Client: How does a nanobody grip a protein surface where greasy side chains lie among charged ones? My target is a lipocalin/cytosolic fatty-acid binding domain-containing protein from Siluroidei.

Target: MEKFIGVWKLVNAENFDEYMKAFGISDEWRNIGHVLKPKMIISQDDDTVVFDVESLVANQKISFKLGEEFQSKTMDGKDCKVTVSLDGDSLIEVSKWDDSESCNVYMIKDGQLIKSMSYEDIVAVRTFEKV

Starting nanobody: QVQLVESGGGLVQPGGRLRLSCAASGFTYPILKMQWYRQSPGTERELVAAIKIYLGRTDYGDSVKGRFTISRDNAKTTVYLEMNSLKPEDTATYYCSAVYSKEKYWGRGTQVTVSS

A model of the two together, with the target as the first chain:
């Protein structure tokens, strides 16, 4: 967990437009999503992990315990259940709603935080550098 | 260089067993889904099995369900296809593929021949 703690700034994205389309995000909001350079602030207080995502248009802060399911929202605003677990050197975030699921894998490689996101047959990757 | 390398193909008698391997290398970030396809001459590629690498969820084509098993190693860089109760109609070139960002990557294939 310790290697993920810090302030991370988005520096690259691959296939993110197709990922947003799969969630039904409008053309207008997808265009905004491409120009945003959000910061992701990851911290831990005791057994509680906090992901704090800051951008020009929205801030979102979630608190959770590893392995414990919590309520959240999908990118398109649907209610979902989320579990985040540690699997070796990776954080695995699984979101479930209705008959659907998505999976995000967080990994540190060459000092960068790599967030690999999958939904249906779409895979997108967002890369962050430590600030 | 991004590469998928299949191995373990060969000639086997009906009712026999084979284990195919697909080793992934050269990828910058993790592969979240890998698949096995097969193709006989004059046919389209057919999905055989798929695995969501980090979820462990598997899926199979109807013609192989109950006979084939897809799995992954602990390092999540290699997937396997255990093929049991092989039949002549399983004869094909077997391809490994990975869904990776915008594109689907393919190995060069390994031949499986089921014949007496």
């Amino acid at each position: 967990m310790e290697k993920f703690i810090g302030v991370w700034k988005l520096v690259n994205a691959e296939n993110f437009d197709e990922y947003m389309k799969a969630f039904g995000i409008s053309d207008e909001w997808r265009n905004i999503g491409h120009v945003l350079k959000p910061k992701m602030i990851i911290s831990q207080d005791d057994d509680t992990v906090v992901f704090d995502v800051e951008s020009l248009v929205a801030n979102q802060k979630i608190s959770f315990k590893l392995g414990e399911e919590f309520q959240s929202k999908t990118m398109d605003g649907k209610d979902c259940k989320v579990t985040v677990s540690l699997d070796g050197d990776s954080l695995i975030e699984v979101s479930k709603w209705d008959d659907s699921e998505s999976c995000n894998v967080y990994m540190i490689k060459d000092g960068q935080l790599i967030k690999s996101m999958s939904y249906e047959d779409i895979v997108a990757v967002r890369t962050f550098e430590k600030v | 260089q991004v590469q998928l390398v299949e191995s373990g193909g060969g000639l086997v008698q009906p009712g026999g067993r084979l284990r195919l391997s697909c080793a992934a290398s050269g990828f910058t970030y993790p592969i979240l889904k890998m698949q096995w396809y097969r193709q006989s001459p004059g046919t389209e590629r057919e999905l055989v099995a798929a695995i969501k690498i980090y979820l462990g969820r598997t899926d199979y084509g109807d013609s192989v369900k109950g006979r084939f098993t897809i799995s992954r190693d602990n390092a999540k860089t290699t997937v396997y296809l255990e093929m049991n109760s092989l039949k002549p109609e399983d004869t094909a070139t077997y391809y490994c593929s990975a869904v990776y960002s915008k594109e689907k990557y393919w190995g060069r294939g390994t031949q499986v021949t089921v014949s007496s």

Consultant: It must balance burying nonpolar surface against the cost of stripping water from charges. Every structure and outcome here is computed, not measured. Numbering runs sequentially along each chain, and mutations are always in the binder.

Client: Lys33 in CDR1 forms a salt bridge with target Asp121. Judge Lys33 to Leu: does binding drop?

Consultant: No, predicted binding climbs, making this the current lead. Leu33 rests against Asp121, and binder Thr28 meets target Lys109, while binder Lys52 loses its bridge to target Glu101. These contacts do not readily explain the gain.

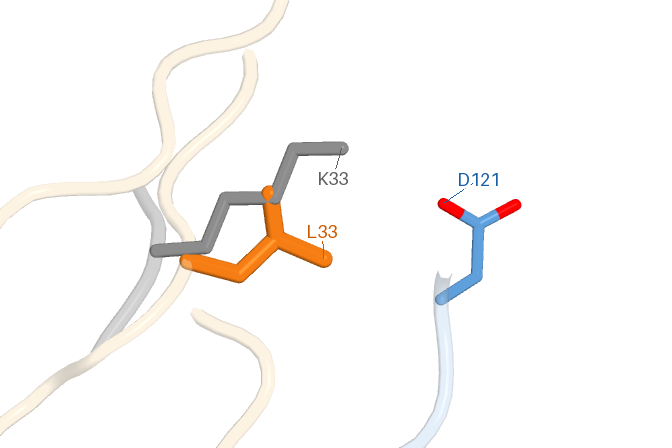
Lys33 to Leu beside Asp121, with the old side chain gray, the new one orange and target residues blue. Only one of the repeated predictions is pictured each time, with dashes for its possible hydrogen bonds; the text goes by what most predictions agree on, which may be fewer bonds.

Client: In CDR1, Tyr29 hydrogen-bonds to target Glu14 and touches Ile114 and Val125; Leu32 touches target Val105, Ser116, Met117 and Ser118. What affinity change is expected from Tyr29 to Leu with Leu32 to Phe?

Consultant: An increase, and both are kept. Leu29 retains only Val125, while Phe32 trades Met117 for target Cys103 and Val123. The ring may cover the nonpolar strands better, though this step cannot separate the mutations.

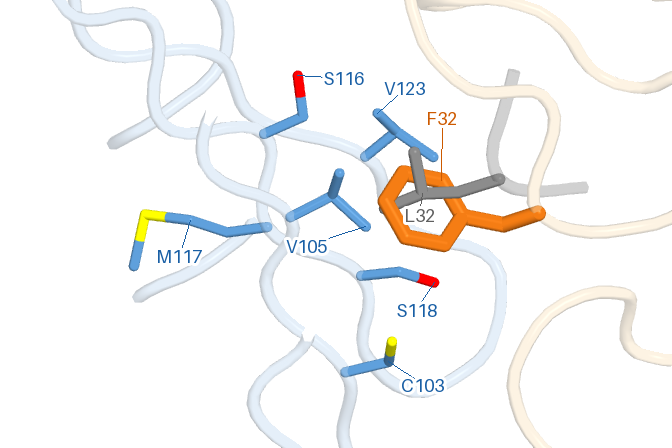
Leu32 to Phe among target Cys103, Val105, Ser116, Ser118 and Val123.

Client: Pro30 lies against target Val105, Met107 and Ser116, and Lys52 in CDR2 again bridges to Glu101. After Pro30 to Thr and Lys52 to Arg, does binding go down?

Consultant: Yes, it goes down in the prediction, so the lead stands. Thr30 keeps only Val105, and Arg52 just grazes target Glu101 and Glu120. Lost packing or the lost bridge could be responsible.

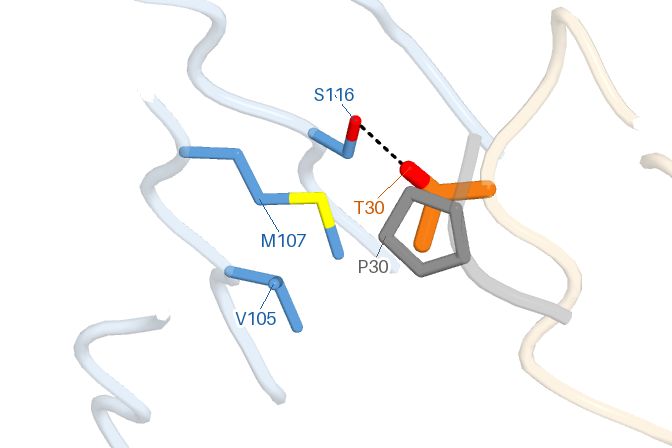
Pro30 to Thr near target Val105, Met107 and Ser116.

Client: Leu33 now only brushes Asp121, while Leu55 in CDR2 contacts target Val94, Glu101 and Cys103. Do Leu33 to Ala and Leu55 to Asn leave binding intact?

Consultant: No, they impair modelled binding and are dropped. Ala33 has no lasting contact, and Asn55 hydrogen-bonds to Glu101. That bond may not repay the nonpolar contact given up.

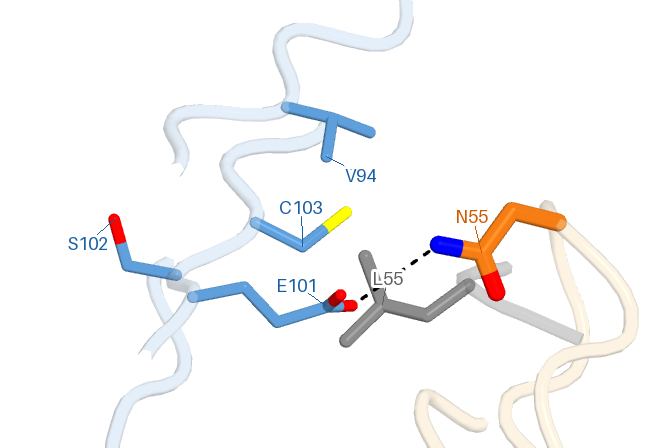
Leu55 to Asn near target Val94, Glu101 and Cys103.

Client: Phe32 covers target Cys103, Val105, Ser116, Ser118 and Val123. With Phe32 to Glu, would the nanobody lose grip?

Consultant: Yes, its predicted grip would loosen greatly, and no reliable pose emerges. Phe32 stays. Replacing a ring with a carboxylate probably sacrifices packing and forces a charge against valines.

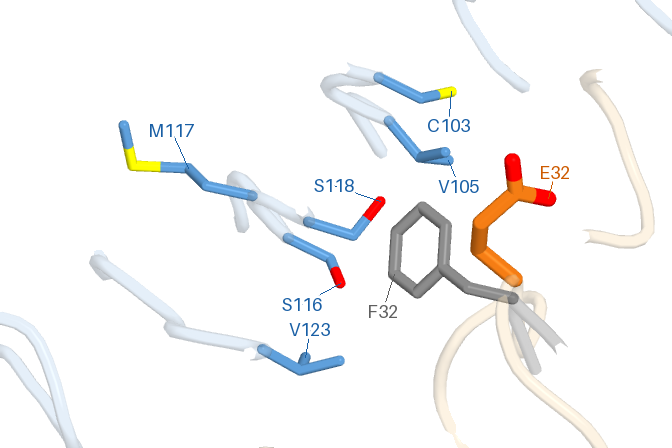
Phe32 to Glu among target Cys103, Val105 and Val123.

Client: Thr28 skims target Met107 and Lys109; Tyr54 in CDR2 sits on target Ile92, Cys103 and Val105. Imagine the current lead with Thr28 to Phe and Tyr54 to Trp. How would affinity compare?

Consultant: Computed affinity is lower, so neither is kept. Phe28 reaches target Lys109 and Ile114, and Trp54 keeps the tyrosine's partners. The contacts leave this loss unexplained.

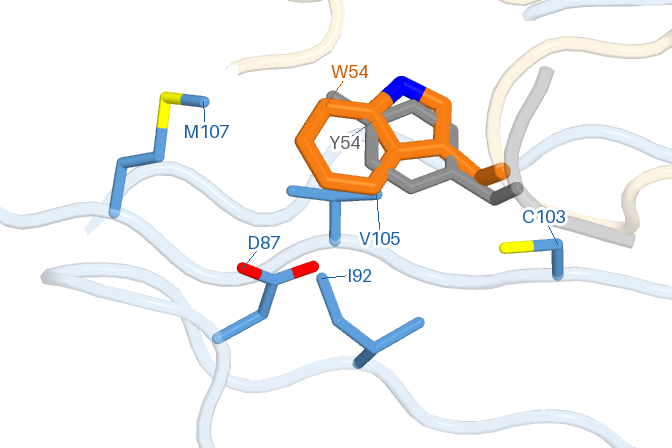
Tyr54 to Trp near target Ile92, Cys103 and Val105.

Client: Leu29 touches target Val125, and Phe32 the patch around Val105. Judge Leu29 to Glu with Phe32 to Leu: does binding drop?

Consultant: Yes, predicted binding drops sharply, with no dependable pose, and the lead stands. Earlier designs did dock with Leu32, so a charge beside Val125 may compound the loss of the ring.

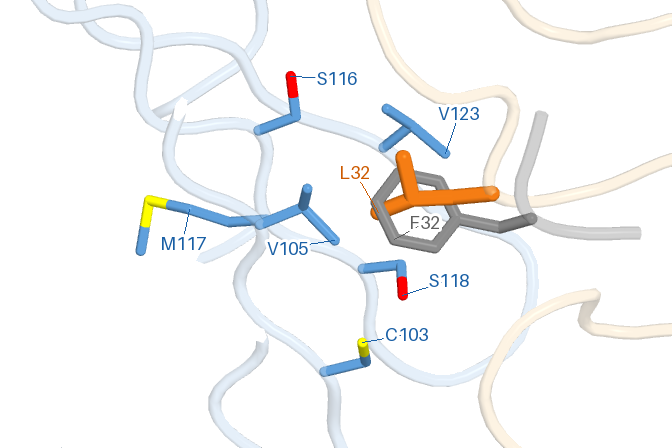
Phe32 to Leu among target Val105, Ser116 and Ser118.

Client: Pro30 and Phe32 share target Val105 and Ser116. What change is expected from Pro30 to Tyr with Phe32 to Ala?

Consultant: A large decrease in expected affinity, so both are discarded. The nanobody cannot be placed with confidence. Alanine may leave a gap, and tyrosine may crowd or reshape the loop.

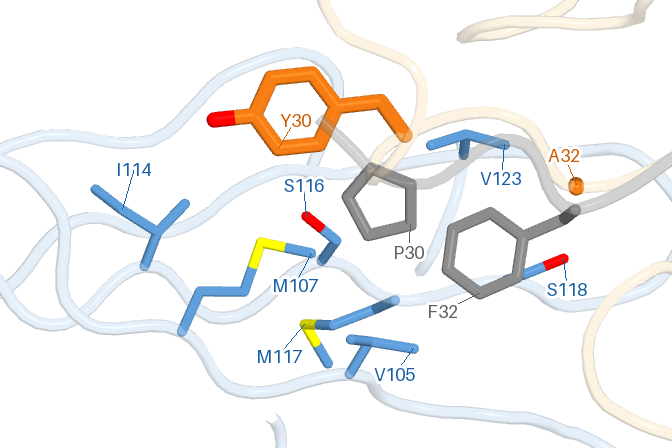
Phe32 to Ala and Pro30 to Tyr, laid onto the earlier design's pose, near target Val105, Met107 and Ser116.

Client: Thr28 lightly touches target Met107 and Lys109, and Pro30 also rests on Met107. After Thr28 to Gln and Pro30 to Tyr, does binding go down?

Consultant: Yes, modelled binding falls steeply, leaving no trustworthy pose, and neither is kept. Tyrosine at 30 is common to this step and the previous one, which casts suspicion on it without isolating it.

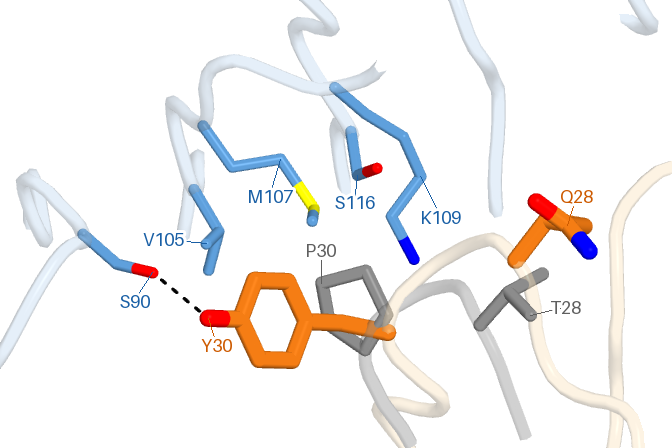
Pro30 to Tyr and Thr28 to Gln near target Val105, Met107 and Lys109.

Client: Tyr54 covers target Ile92, Cys103 and Val105, and Lys102 in CDR3 leans on target Asn15. Do Tyr54 to Ser and Lys102 to Phe leave binding intact?

Consultant: No, they severely impair predicted binding, and the lead stands. The pose is uncertain. Serine is probably too small to replace the ring, although Phe102 could also contribute.

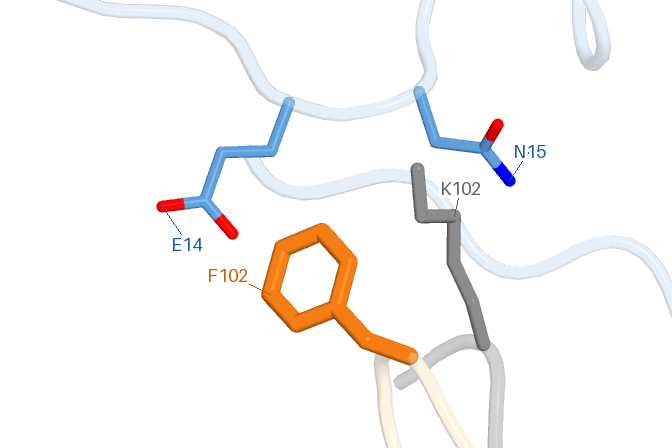
Lys102 to Phe, laid onto the earlier design's pose, beside target Glu14 and Asn15.

Client: Thr28 makes only glancing contact with target Met107 and Lys109. With Thr28 to Asp, would the nanobody lose grip?

Consultant: No, its computed grip stays about the same, and the lead is unchanged. Asp28 forms a salt bridge with Lys109, whose attraction may just offset the cost of shedding water.

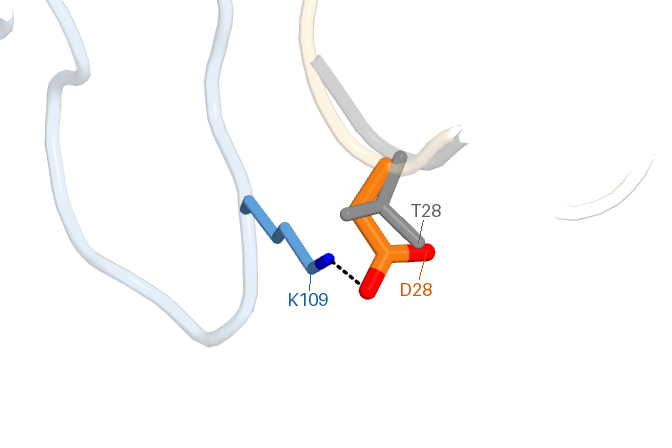
Thr28 to Asp beside target Lys109.

Client: Leu33 grazes target Asp121, and Leu55 meets target Val94, Glu101 and Cys103. Imagine Leu33 to Arg with Leu55 to Phe. How would affinity compare?

Consultant: Predicted affinity is comparable, so neither is adopted. Arg33 bridges to Asp121, and Phe55 adds target Lys96 and Ser102. The extra contacts bring no evident benefit, unless opposing effects cancel.

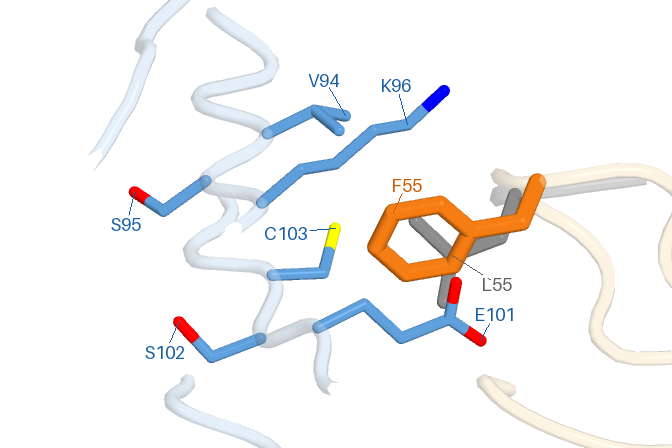
Leu55 to Phe near target Val94, Lys96, Glu101 and Cys103.

Client: Phe32 and Tyr54 both touch target Cys103 and Val105. Judge Phe32 to Leu with Tyr54 to Phe: does binding drop?

Consultant: Yes, it drops heavily in the prediction, and the lead stands. Both residues lose Cys103, Leu32 also loses target Val123, and binder Pro30 leaves target Ser116. Coverage around Cys103 may matter, but the ring at 32 and the hydroxyl at 54 are removed together.

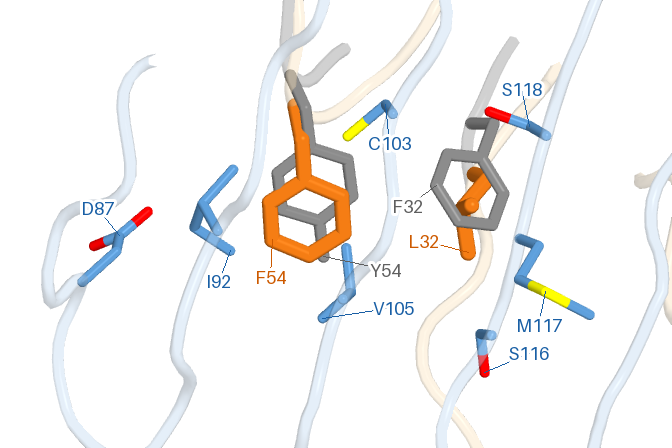
Phe32 to Leu and Tyr54 to Phe near target Ile92, Cys103 and Val105.

Client: In CDR3, Val99 has no stable contact, and Ser101 brushes target Glu14 and Val123. What change is expected from Val99 to Leu with Ser101 to Gly?

Consultant: An increase in expected affinity, and both join the current lead. Leu99 reaches target Asp121, while Gly101 just skims Val123. Longer reach or a more accommodating backbone could be the reason.

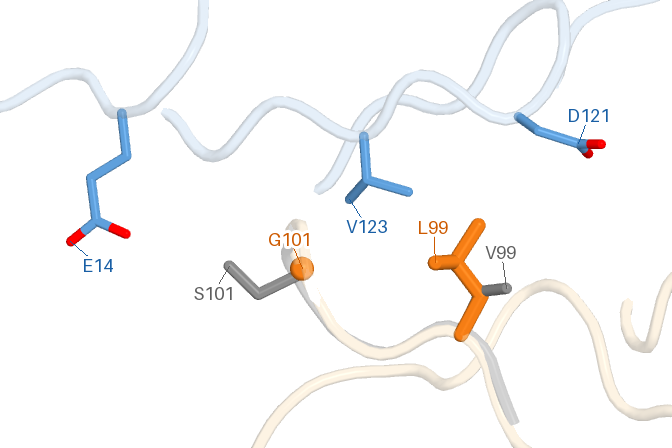
Ser101 to Gly and Val99 to Leu near target Glu14, Asp121 and Val123.

Client: Leu99 rests on target Asp121, Leu33 grazes it, and Tyr54 covers target Ile92, Cys103 and Val105. After Leu33 to Tyr, Tyr54 to Lys and Leu99 to Pro, does binding go down?

Consultant: Yes, modelled binding goes far down, with no credible pose, and all are dropped. Lysine may put charge on a nonpolar patch, proline may distort CDR3, or tyrosine may crowd its neighbours.

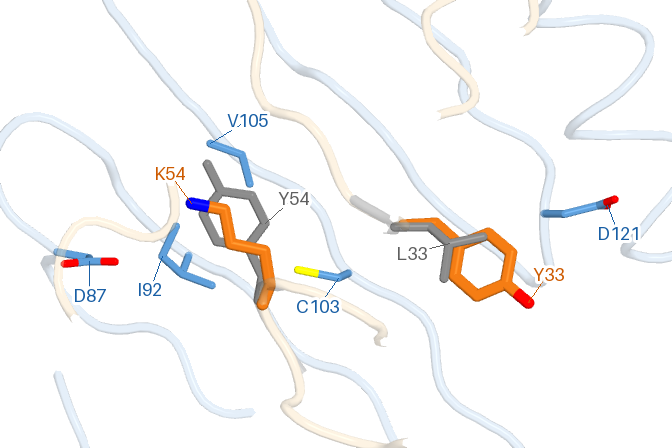
Tyr54 to Lys and Leu33 to Tyr near target Ile92, Val105 and Asp121.

Client: Thr28 skims target Met107 and Lys109, Leu55 contacts target Val94, Glu101 and Cys103, and Tyr100 in CDR3 has no steady partner. Do Thr28 to Asp, Leu55 to Ile and Tyr100 to Ser leave binding intact?

Consultant: Yes, and they improve predicted binding, so all are kept. Asp28 bridges to Lys109, Ile55 gives up Val94, and Ser100 makes no lasting contact. Binder Lys52 regains its bridge to Glu101, and Leu99 adds target Val123. Asp28 alone made little difference earlier, so the gain may depend on the other mutations or the combination.

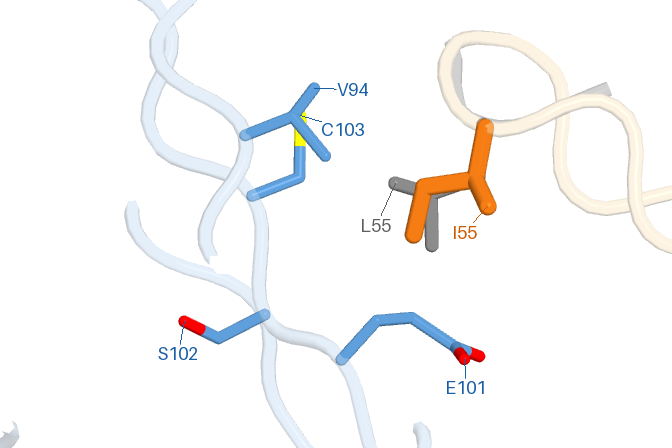
Leu55 to Ile near target Val94, Glu101 and Cys103.

Client: Which design comes out best overall?

Consultant: That one, predicted to bind far better than the start, with a confidently modelled interface. It carries Asp28, Leu29, Phe32, Leu33, Ile55, Leu99, Ser100 and Gly101.

Final nanobody: QVQLVESGGGLVQPGGRLRLSCAASGFDLPIFLMQWYRQSPGTERELVAAIKIYIGRTDYGDSVKGRFTISRDNAKTTVYLEMNSLKPEDTATYYCSALSGKEKYWGRGTQVTVSS

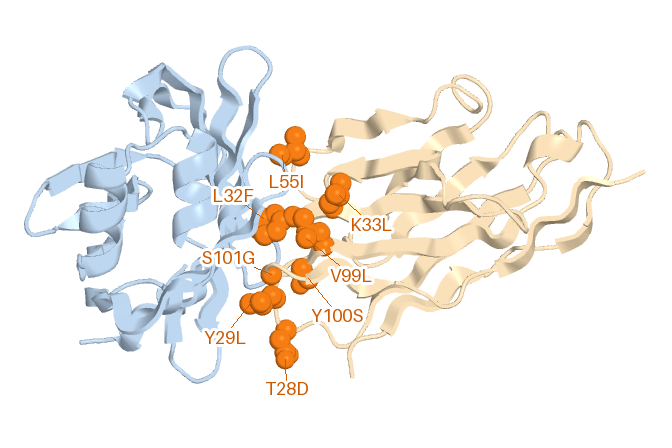
The final complex, with the target pale blue, the binder pale orange and side chains that differ from the start as orange spheres.

Client: So what does this target want from a binder?

Consultant: The predictions favor a largely nonpolar centre: compact Pro30 and aromatic Phe32 and Tyr54, together covering target Ile92, Cys103, Val105, Met107 and Val123. Around it, they favor aliphatic side chains at binder positions 29, 33, 55 and 99.

At the rim, the best design pairs Asp28 with target Lys109, Lys52 and Arg57 with target Glu101, and framework Lys76 with target Asp87, though adding a salt bridge does not by itself promise a gain.

The clearest thing to avoid is a negative charge at 32. Combined mutations also argue, less directly, against shrinking Phe32, replacing Pro30 or Tyr54, and putting an acid at 29.